Q: The target is the bacterial UPF0102 protein DIC20_01105: MPELSNRLDIGKKGEELVVQWLKKNGYKIVAQNYRSCRGEIDIIAQKNEICTFIEVKRRKSSYFALSEVITKSKQQKITFTAQKFMSERPIHSYAYRFDVALVEGLEGSETITYIEQAFRDERFSY

The starting nanobody is: QVQLVESGGGLVQAGGSLRLSCVVSGSSFSKSNLGWYRQAPGKQRELVAAIDTRGGTVYVDSVKGRFTISKDNAKKTVYLQMNSLKPEDTADYFCNLLTYTVSEEPVWGQGTQVTVSS

A model of the two together, with the target as the first chain:
Amino acid sequence: MPELSNRLDIGKKGEELVVQWLKKNGYKIVAQNYRSCRGEIDIIAQKNEICTFIEVKRRKSSYFALSEVITKSKQQKITFTAQKFMSERPIHSYAYRFDVALVEGLEGSETITYIEQAFRDERFSY
Amino acid sequence: QVQLVESGGGLVQAGGSLRLSCVVSGSSFSKSNLGWYRQAPGKQRELVAAIDTRGGTVYVDSVKGRFTISKDNAKKTVYLQMNSLKPEDTADYFCNLLTYTVSEEPVWGQGTQVTVSS
Repeated sequence: MPELSNRLDIGKKGEELVVQWLKKNGYKIVAQNYRSCRGEIDIIAQKNEICTFIEVKRRKSSYFALSEVITKSKQQKITFTAQKFMSERPIHSYAYRFDVALVEGLEGSETITYIEQAFRDERFSY
Repeated sequence: QVQLVESGGGLVQAGGSLRLSCVVSGSSFSKSNLGWYRQAPGKQRELVAAIDTRGGTVYVDSVKGRFTISKDNAKKTVYLQMNSLKPEDTADYFCNLLTYTVSEEPVWGQGTQVTVSS
């Protein structure tokens, strides 16, 4: 039981590290773990009137491959869920962006690889 | 404190080539993932290419086959070779570290302007 709880805590701890890093960098957190019938967005945040949808991945090693991090199927689920969010929330933004955060390393020495606009969806032109 | 100095931009005709350079100081260059971004007037900054600590590369579709990212760890320099340039490549180009500790903030240089005339 403690090992399963620790694994769930590690996943949530990775997301929380990104939240704290985003706040330090001037983002306001709008939502976390926002769900639709087709998918989930880990973090929704806003800075300078840009609404950002952020996927968080926890990695053991610093392997870097954008196509492997976010598949086309996952991109479609994220953009669908983002559209549901925009239809339900009266947040006025000039632009929308899809970012990826990769959390790597041991507790207390984590690093974040942050990729602004890691993919585009043609329906979200700016 | 990290400093990034981009260079190599300029005015070039469509179909031409440019090589951008970015010297990075104040970091563990060889232990960082690195990227080139661009920002066209009135647009958001977007990733163009990235290189990981093992030399693996990724490119956005619009530049794939035309642009090449590379690095020289000894010179702490990341490069972007841009071939077959198009007017839509016109932008300010920035390099950056992609990897941060949880207490660090992104630091951006002044960038280098690339203008591609038709």

Where do they meet?

A: The binder's CDR3 pairs with the target strand around Ile112 to Tyr114 and reaches the helix bearing Trp21, while CDR2 covers the target loop around Phe64. All structures and outcomes here are computed, without experimental confirmation. Swaps are always in the binder, and the residues it touches are the target's.

Q: What about Arg54Leu/Thr99Asn/Val102Trp?

A: Arg54 touches Tyr63, Thr99 meets Thr111 and hydrogen-bonds to Thr113, and Val102 rests against Leu17 and Ile112. The mutant is expected to reduce affinity sharply. No reliable pose emerges; tryptophan may be too bulky here.

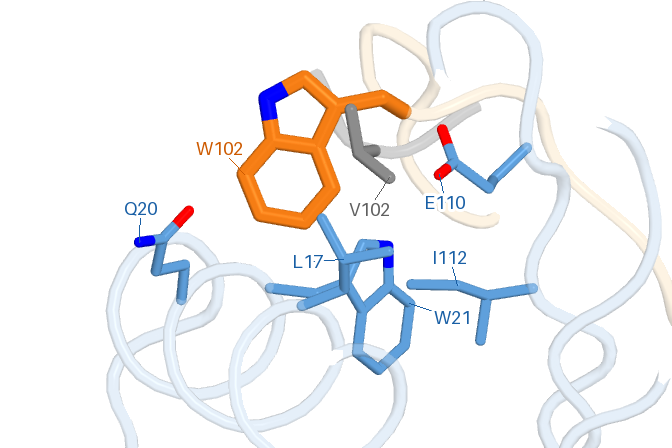
Val102Trp near target Leu17 and Ile112, with the old side chain gray, the new orange and target residues blue. Only one of the repeated predictions is pictured each time, with dashes for its possible hydrogen bonds; the text counts only contacts that most of the models share.

Q: And Leu98Val/Tyr100Phe?

A: Leu98 and Tyr100 pair backbones with Tyr114 and Ile112, and Tyr100 leans on Trp21. The modelled interaction gets much weaker. The binder's placement becomes uncertain, leaving the cost of such mild swaps unexplained.

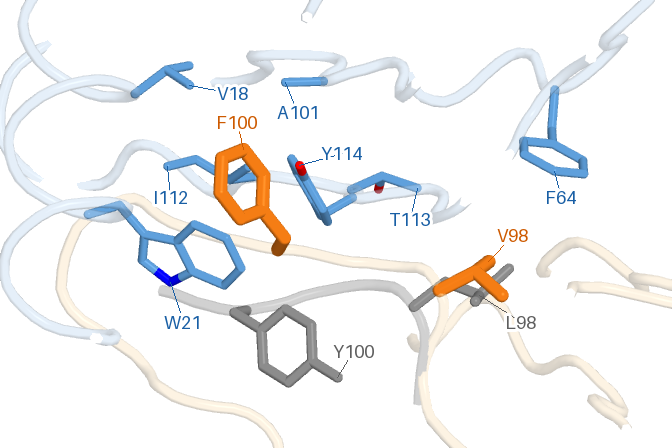
Leu98Val/Tyr100Phe overlaid on the earlier pose, near target Trp21, Ile112 and Tyr114.

Q: How does Asn33Met/Arg54Leu/Thr101Trp fare?

A: Asn33 hydrogen-bonds to Thr113, Arg54 meets Tyr63, and Thr101 grazes Trp21, Glu110 and Thr111. This is predicted to be very damaging. Without a dependable pose, no single swap can be blamed.

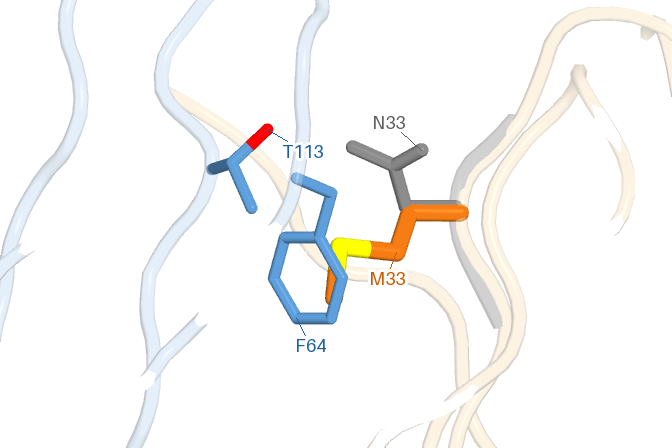
Asn33Met overlaid on the earlier pose, near target Phe64 and Thr113.

Q: What of Ala50Gln/Thr53Tyr/Val58Tyr?

A: Ala50 and Val58 lie against Phe64, Val58 also meets Leu66, and Thr53 skims Ser62. A far weaker binder is expected. It finds no clear position, perhaps because larger side chains crowd the target loop.

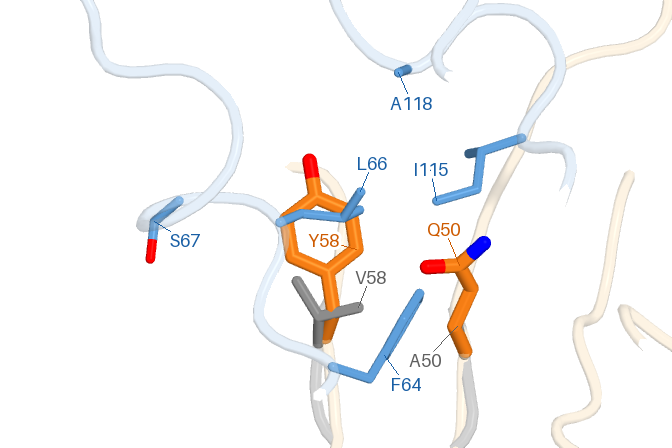
Ala50Gln/Val58Tyr overlaid on the earlier pose, near target Phe64 and Leu66.

Q: And Val58Ile/Pro106Ser?

A: Val58 touches Phe64 and Leu66; Pro106 touches Trp21 and Asn25. The pair is expected to enhance affinity, and this mutant becomes the incumbent, the design to build on. Ile58 keeps both partners, possibly filling the space better, while the Ser106 backbone hydrogen-bonds to Asn25. Either could be responsible.

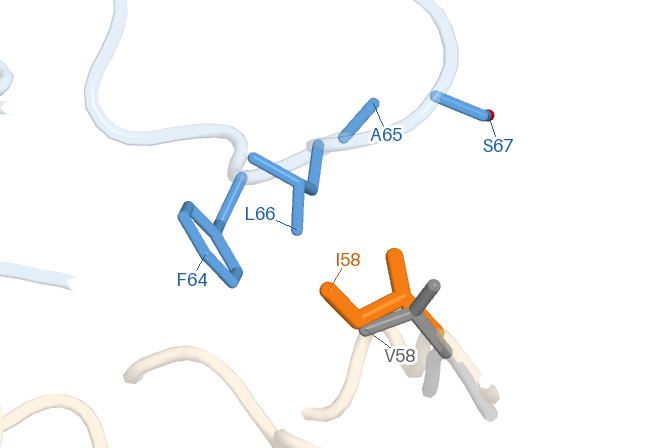
Val58Ile near target Phe64 and Leu66.

Q: What does Thr99Ile/Tyr100Trp do?

A: Thr99 contacts Thr111 and Thr113, and Tyr100 contacts Trp21 and Ile112. The modelled interaction gets far weaker. Trp100 keeps its partners, but Ile99 has no hydroxyl for Thr113, and binder Asn33 loses its bond there too, which may leave that polar group unsatisfied.

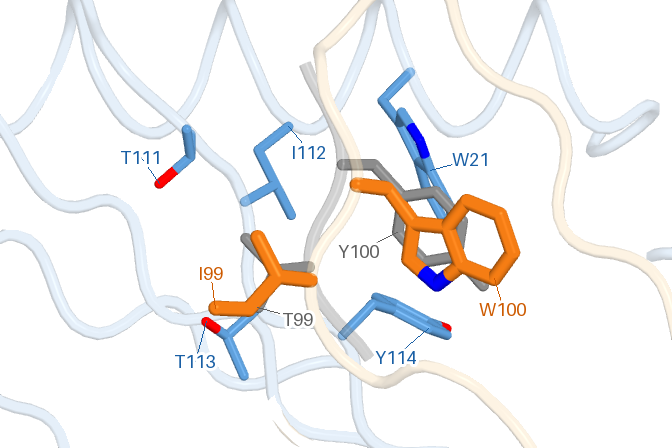
Thr99Ile/Tyr100Trp near target Trp21 and Thr113.

Q: And Ile58Gln/Thr99His?

A: Ile58 sits on Phe64 and Leu66, Thr99 on Thr111 and Thr113. This is expected to be a weaker binder. Gln58 trades Phe64 for Ala65 and a hydrogen bond to the Leu66 backbone, and His99 loses the Thr113 bond. These losses seem to outweigh new packing elsewhere.

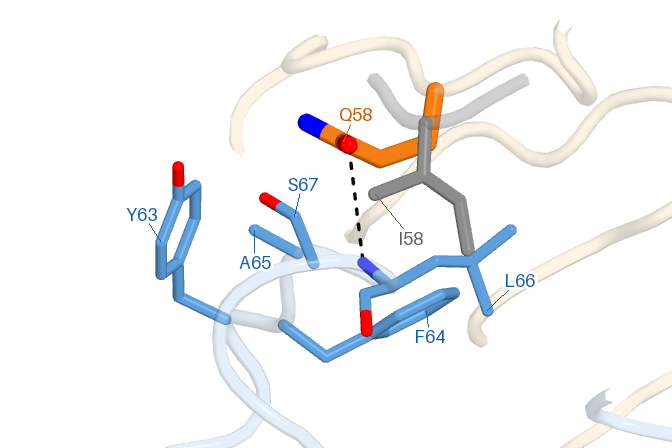
Ile58Gln near target Phe64, Ala65 and Leu66.

Q: How about Thr99Glu/Tyr100Arg/Ser106Thr?

A: Thr99 and Tyr100 line the target strand, and Ser106 bonds to Asn25. The combination is predicted to be severely damaging. No convincing complex forms, possibly because the new charges suit the paired strands poorly.

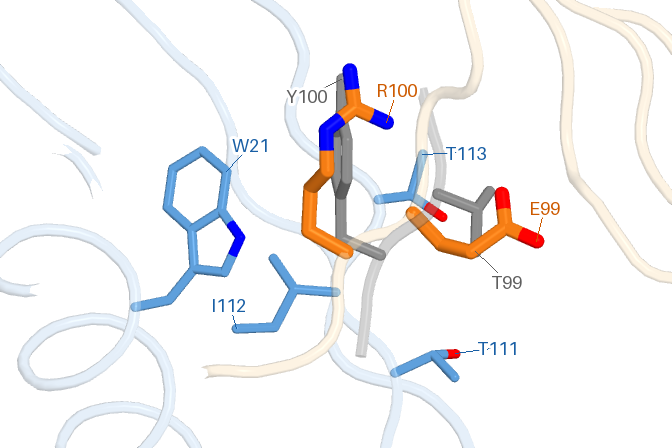
Thr99Glu/Tyr100Arg near target Trp21, Thr111 and Thr113.

Q: And Asn33Pro/Thr101Arg/Glu105Pro?

A: Asn33 bonds to Thr113, Thr101 brushes Trp21 and Glu110, and Glu105 rests on Lys24. These swaps are predicted to be advantageous and join the incumbent. Pro33 meets Phe64, Arg101 stays peripheral, and Pro105 keeps Lys24. Binder Val102 gains packing and a backbone pairing with Glu110. The longer pairing may outweigh losing binder Glu46's salt bridge to Arg120 and Tyr100's contact with Trp21.

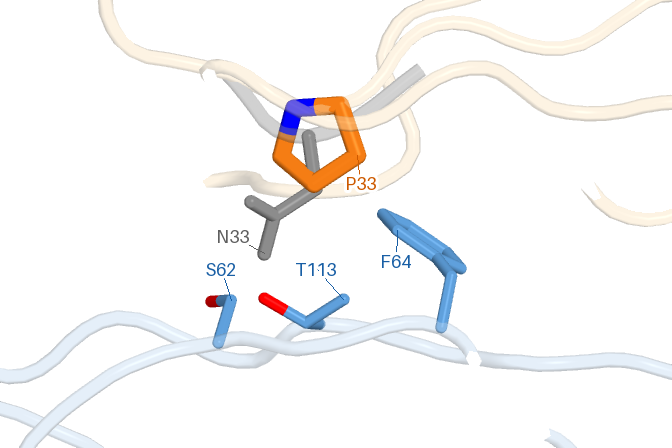
Asn33Pro near target Phe64 and Thr113.

Q: What happens with Asp52Leu/Tyr100Arg/Ser106Arg?

A: Asp52 touches Phe64, Tyr100 pairs with Ile112, and Ser106 bonds to Asn25. They are expected to reduce affinity greatly when swapped together. The pose is too uncertain to show why.

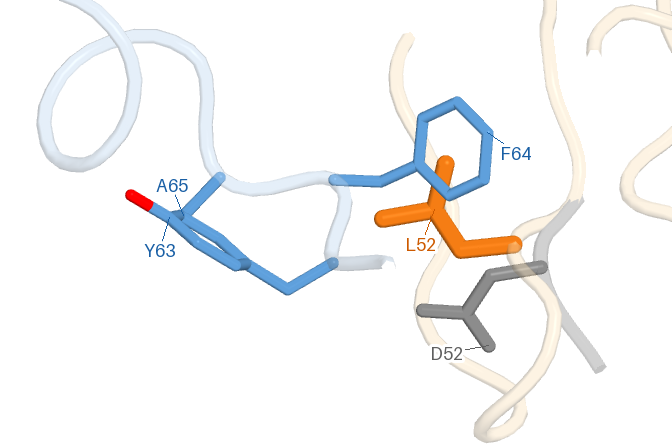
Asp52Leu overlaid on the earlier pose, near target Tyr63 and Phe64.

Q: And Ile58Glu/Thr99Arg?

A: Ile58 covers Phe64 and Leu66, while Thr99 holds Thr111 and Thr113. The modelled interaction weakens markedly. Arg99 keeps both partners and adds a salt bridge to target Glu104, but Glu58 leaves Phe64, and binder Tyr37 leaves Glu116. A charge beside the hydrophobic loop may be costly.

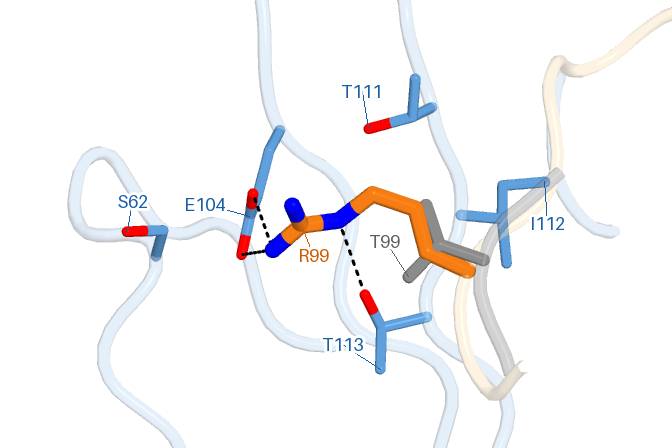
Thr99Arg near target Glu104, Thr111 and Thr113.

Q: What about Ile51Gln/Leu98Pro?

A: Ile51 has no lasting contact; Leu98 touches Phe64 and pairs with Tyr114. The swaps are predicted to be tolerated, with little change, so the incumbent stays. Gln51 remains uninvolved, and Pro98 lies against Thr113 with the Tyr114 pairing intact, which may be what matters.

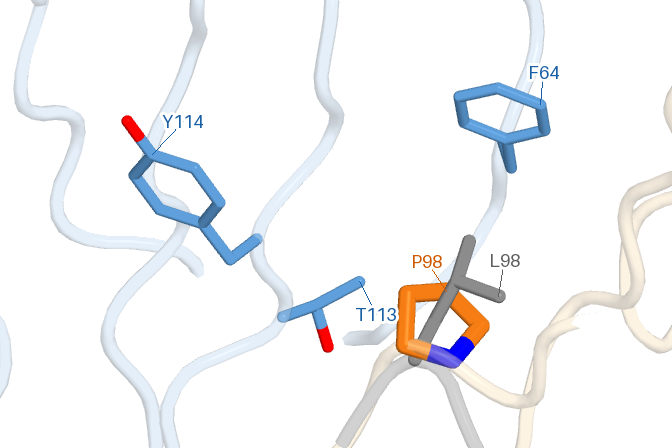
Leu98Pro near target Phe64, Thr113 and Tyr114.

Q: And Leu98Arg/Tyr100Leu?

A: The old residues pair with Tyr114 and Ile112, and Leu98 also meets Phe64. This mutant is expected to be a much weaker binder. It has no trustworthy pose, suggesting that side chains matter even where the hydrogen bonds come from the backbone.

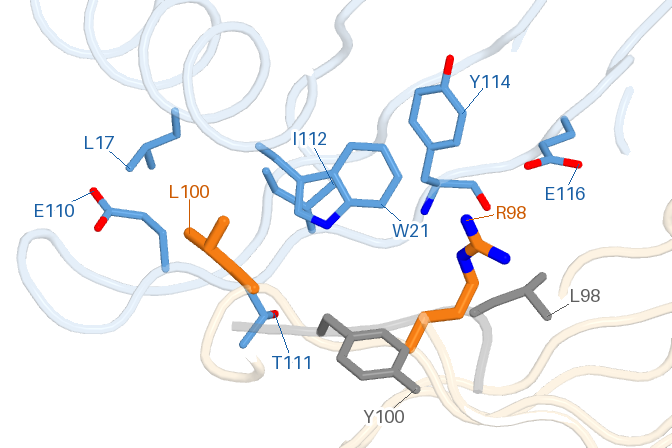
Leu98Arg/Tyr100Leu near target Trp21, Ile112 and Tyr114.

Q: How does Asp52Thr/Val102Glu/Ser106Arg do?

A: Asp52 meets Phe64, Val102 nestles among Leu17 and Glu110 to Ile112, and Ser106 bonds to Asn25. The predicted damage is large. The binder shifts: Thr52 bonds to target Glu104, Arg106 forms a salt bridge with Glu116, and Glu102 only grazes Lys24 and Asn25. Valine's largely hydrophobic niche probably disfavors a charge.

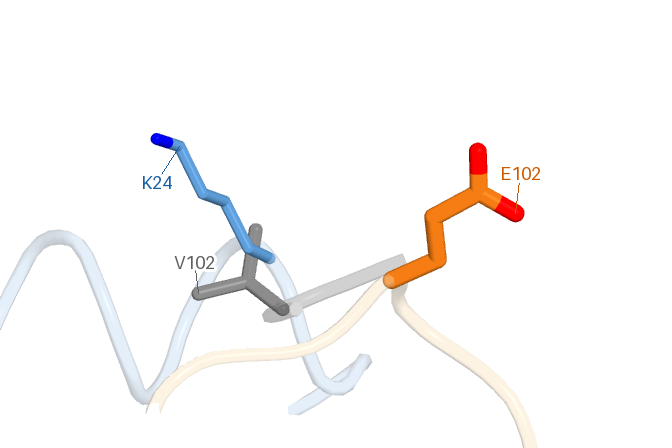
Val102Glu near target Lys24, with the old binder overlaid on the new pose.

Q: And Ile51Phe/Thr99Ser?

A: Ile51 has no regular partner, while Thr99 engages Thr111 and Thr113. The pair of swaps is expected to reduce affinity. Phe51 finds no partner either. Ser99 keeps the Thr113 bond, but it and binder Val102 lose Thr111, hinting that threonine's methyl group matters.

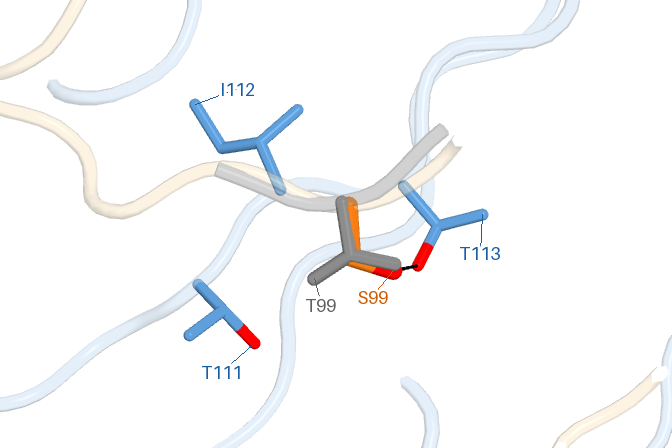
Thr99Ser near target Thr111 and Thr113.

Q: What of Glu104Phe/Ser106Met?

A: Binder Glu104 bonds to Trp21 through its backbone, and Ser106 to Asn25 through backbone and side chain. The modelled interaction gets stronger, making this the incumbent. The backbone bonds persist, Met106 settles against Trp21, and binder Asp52 gains a hydrogen bond to Tyr63. Covering the tryptophan plausibly helps, though neither swap is tested alone.

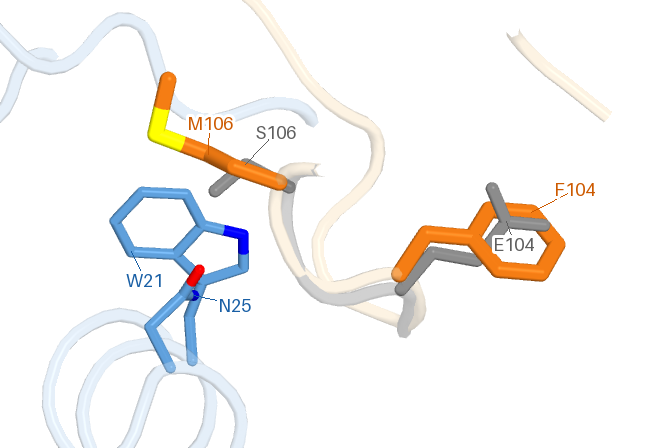
Glu104Phe/Ser106Met near target Trp21 and Asn25.

Q: Which design is best overall?

A: The one carrying Asn33Pro/Val58Ile/Thr101Arg/Glu104Phe/Glu105Pro/Pro106Met, expected to be a far stronger binder than the start: QVQLVESGGGLVQAGGSLRLSCVVSGSSFSKSPLGWYRQAPGKQRELVAAIDTRGGTIYVDSVKGRFTISKDNAKKTVYLQMNSLKPEDTADYFCNLLTYRVSFPMVWGQGTQVTVSS

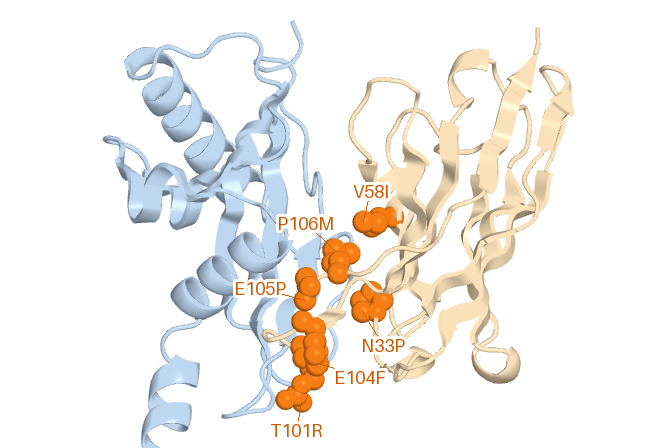
The final complex, target pale blue and binder pale orange, with changed side chains as orange spheres.

Q: So what does this target want?

A: The predictions favor a CDR3 whose backbone at 98, 100 and 102 pairs with target Tyr114, Ile112 and Glu110. Along it they prefer threonine at 99, offering both a hydroxyl and a methyl, tyrosine at 100, and compact, hydrophobic valine at 102. Around that core they favor nonpolar packing: Ile58 on Leu66, Pro33 on Leu66 and Thr113, Pro105 on Lys24, and Met106 on Trp21.

They disfavor crowding the target's Phe64 loop, polar residues at binder position 58, and charges at 98, 99, 100 or 102, even when a salt bridge results. Since the swaps come in groups, each single-position preference remains an inference.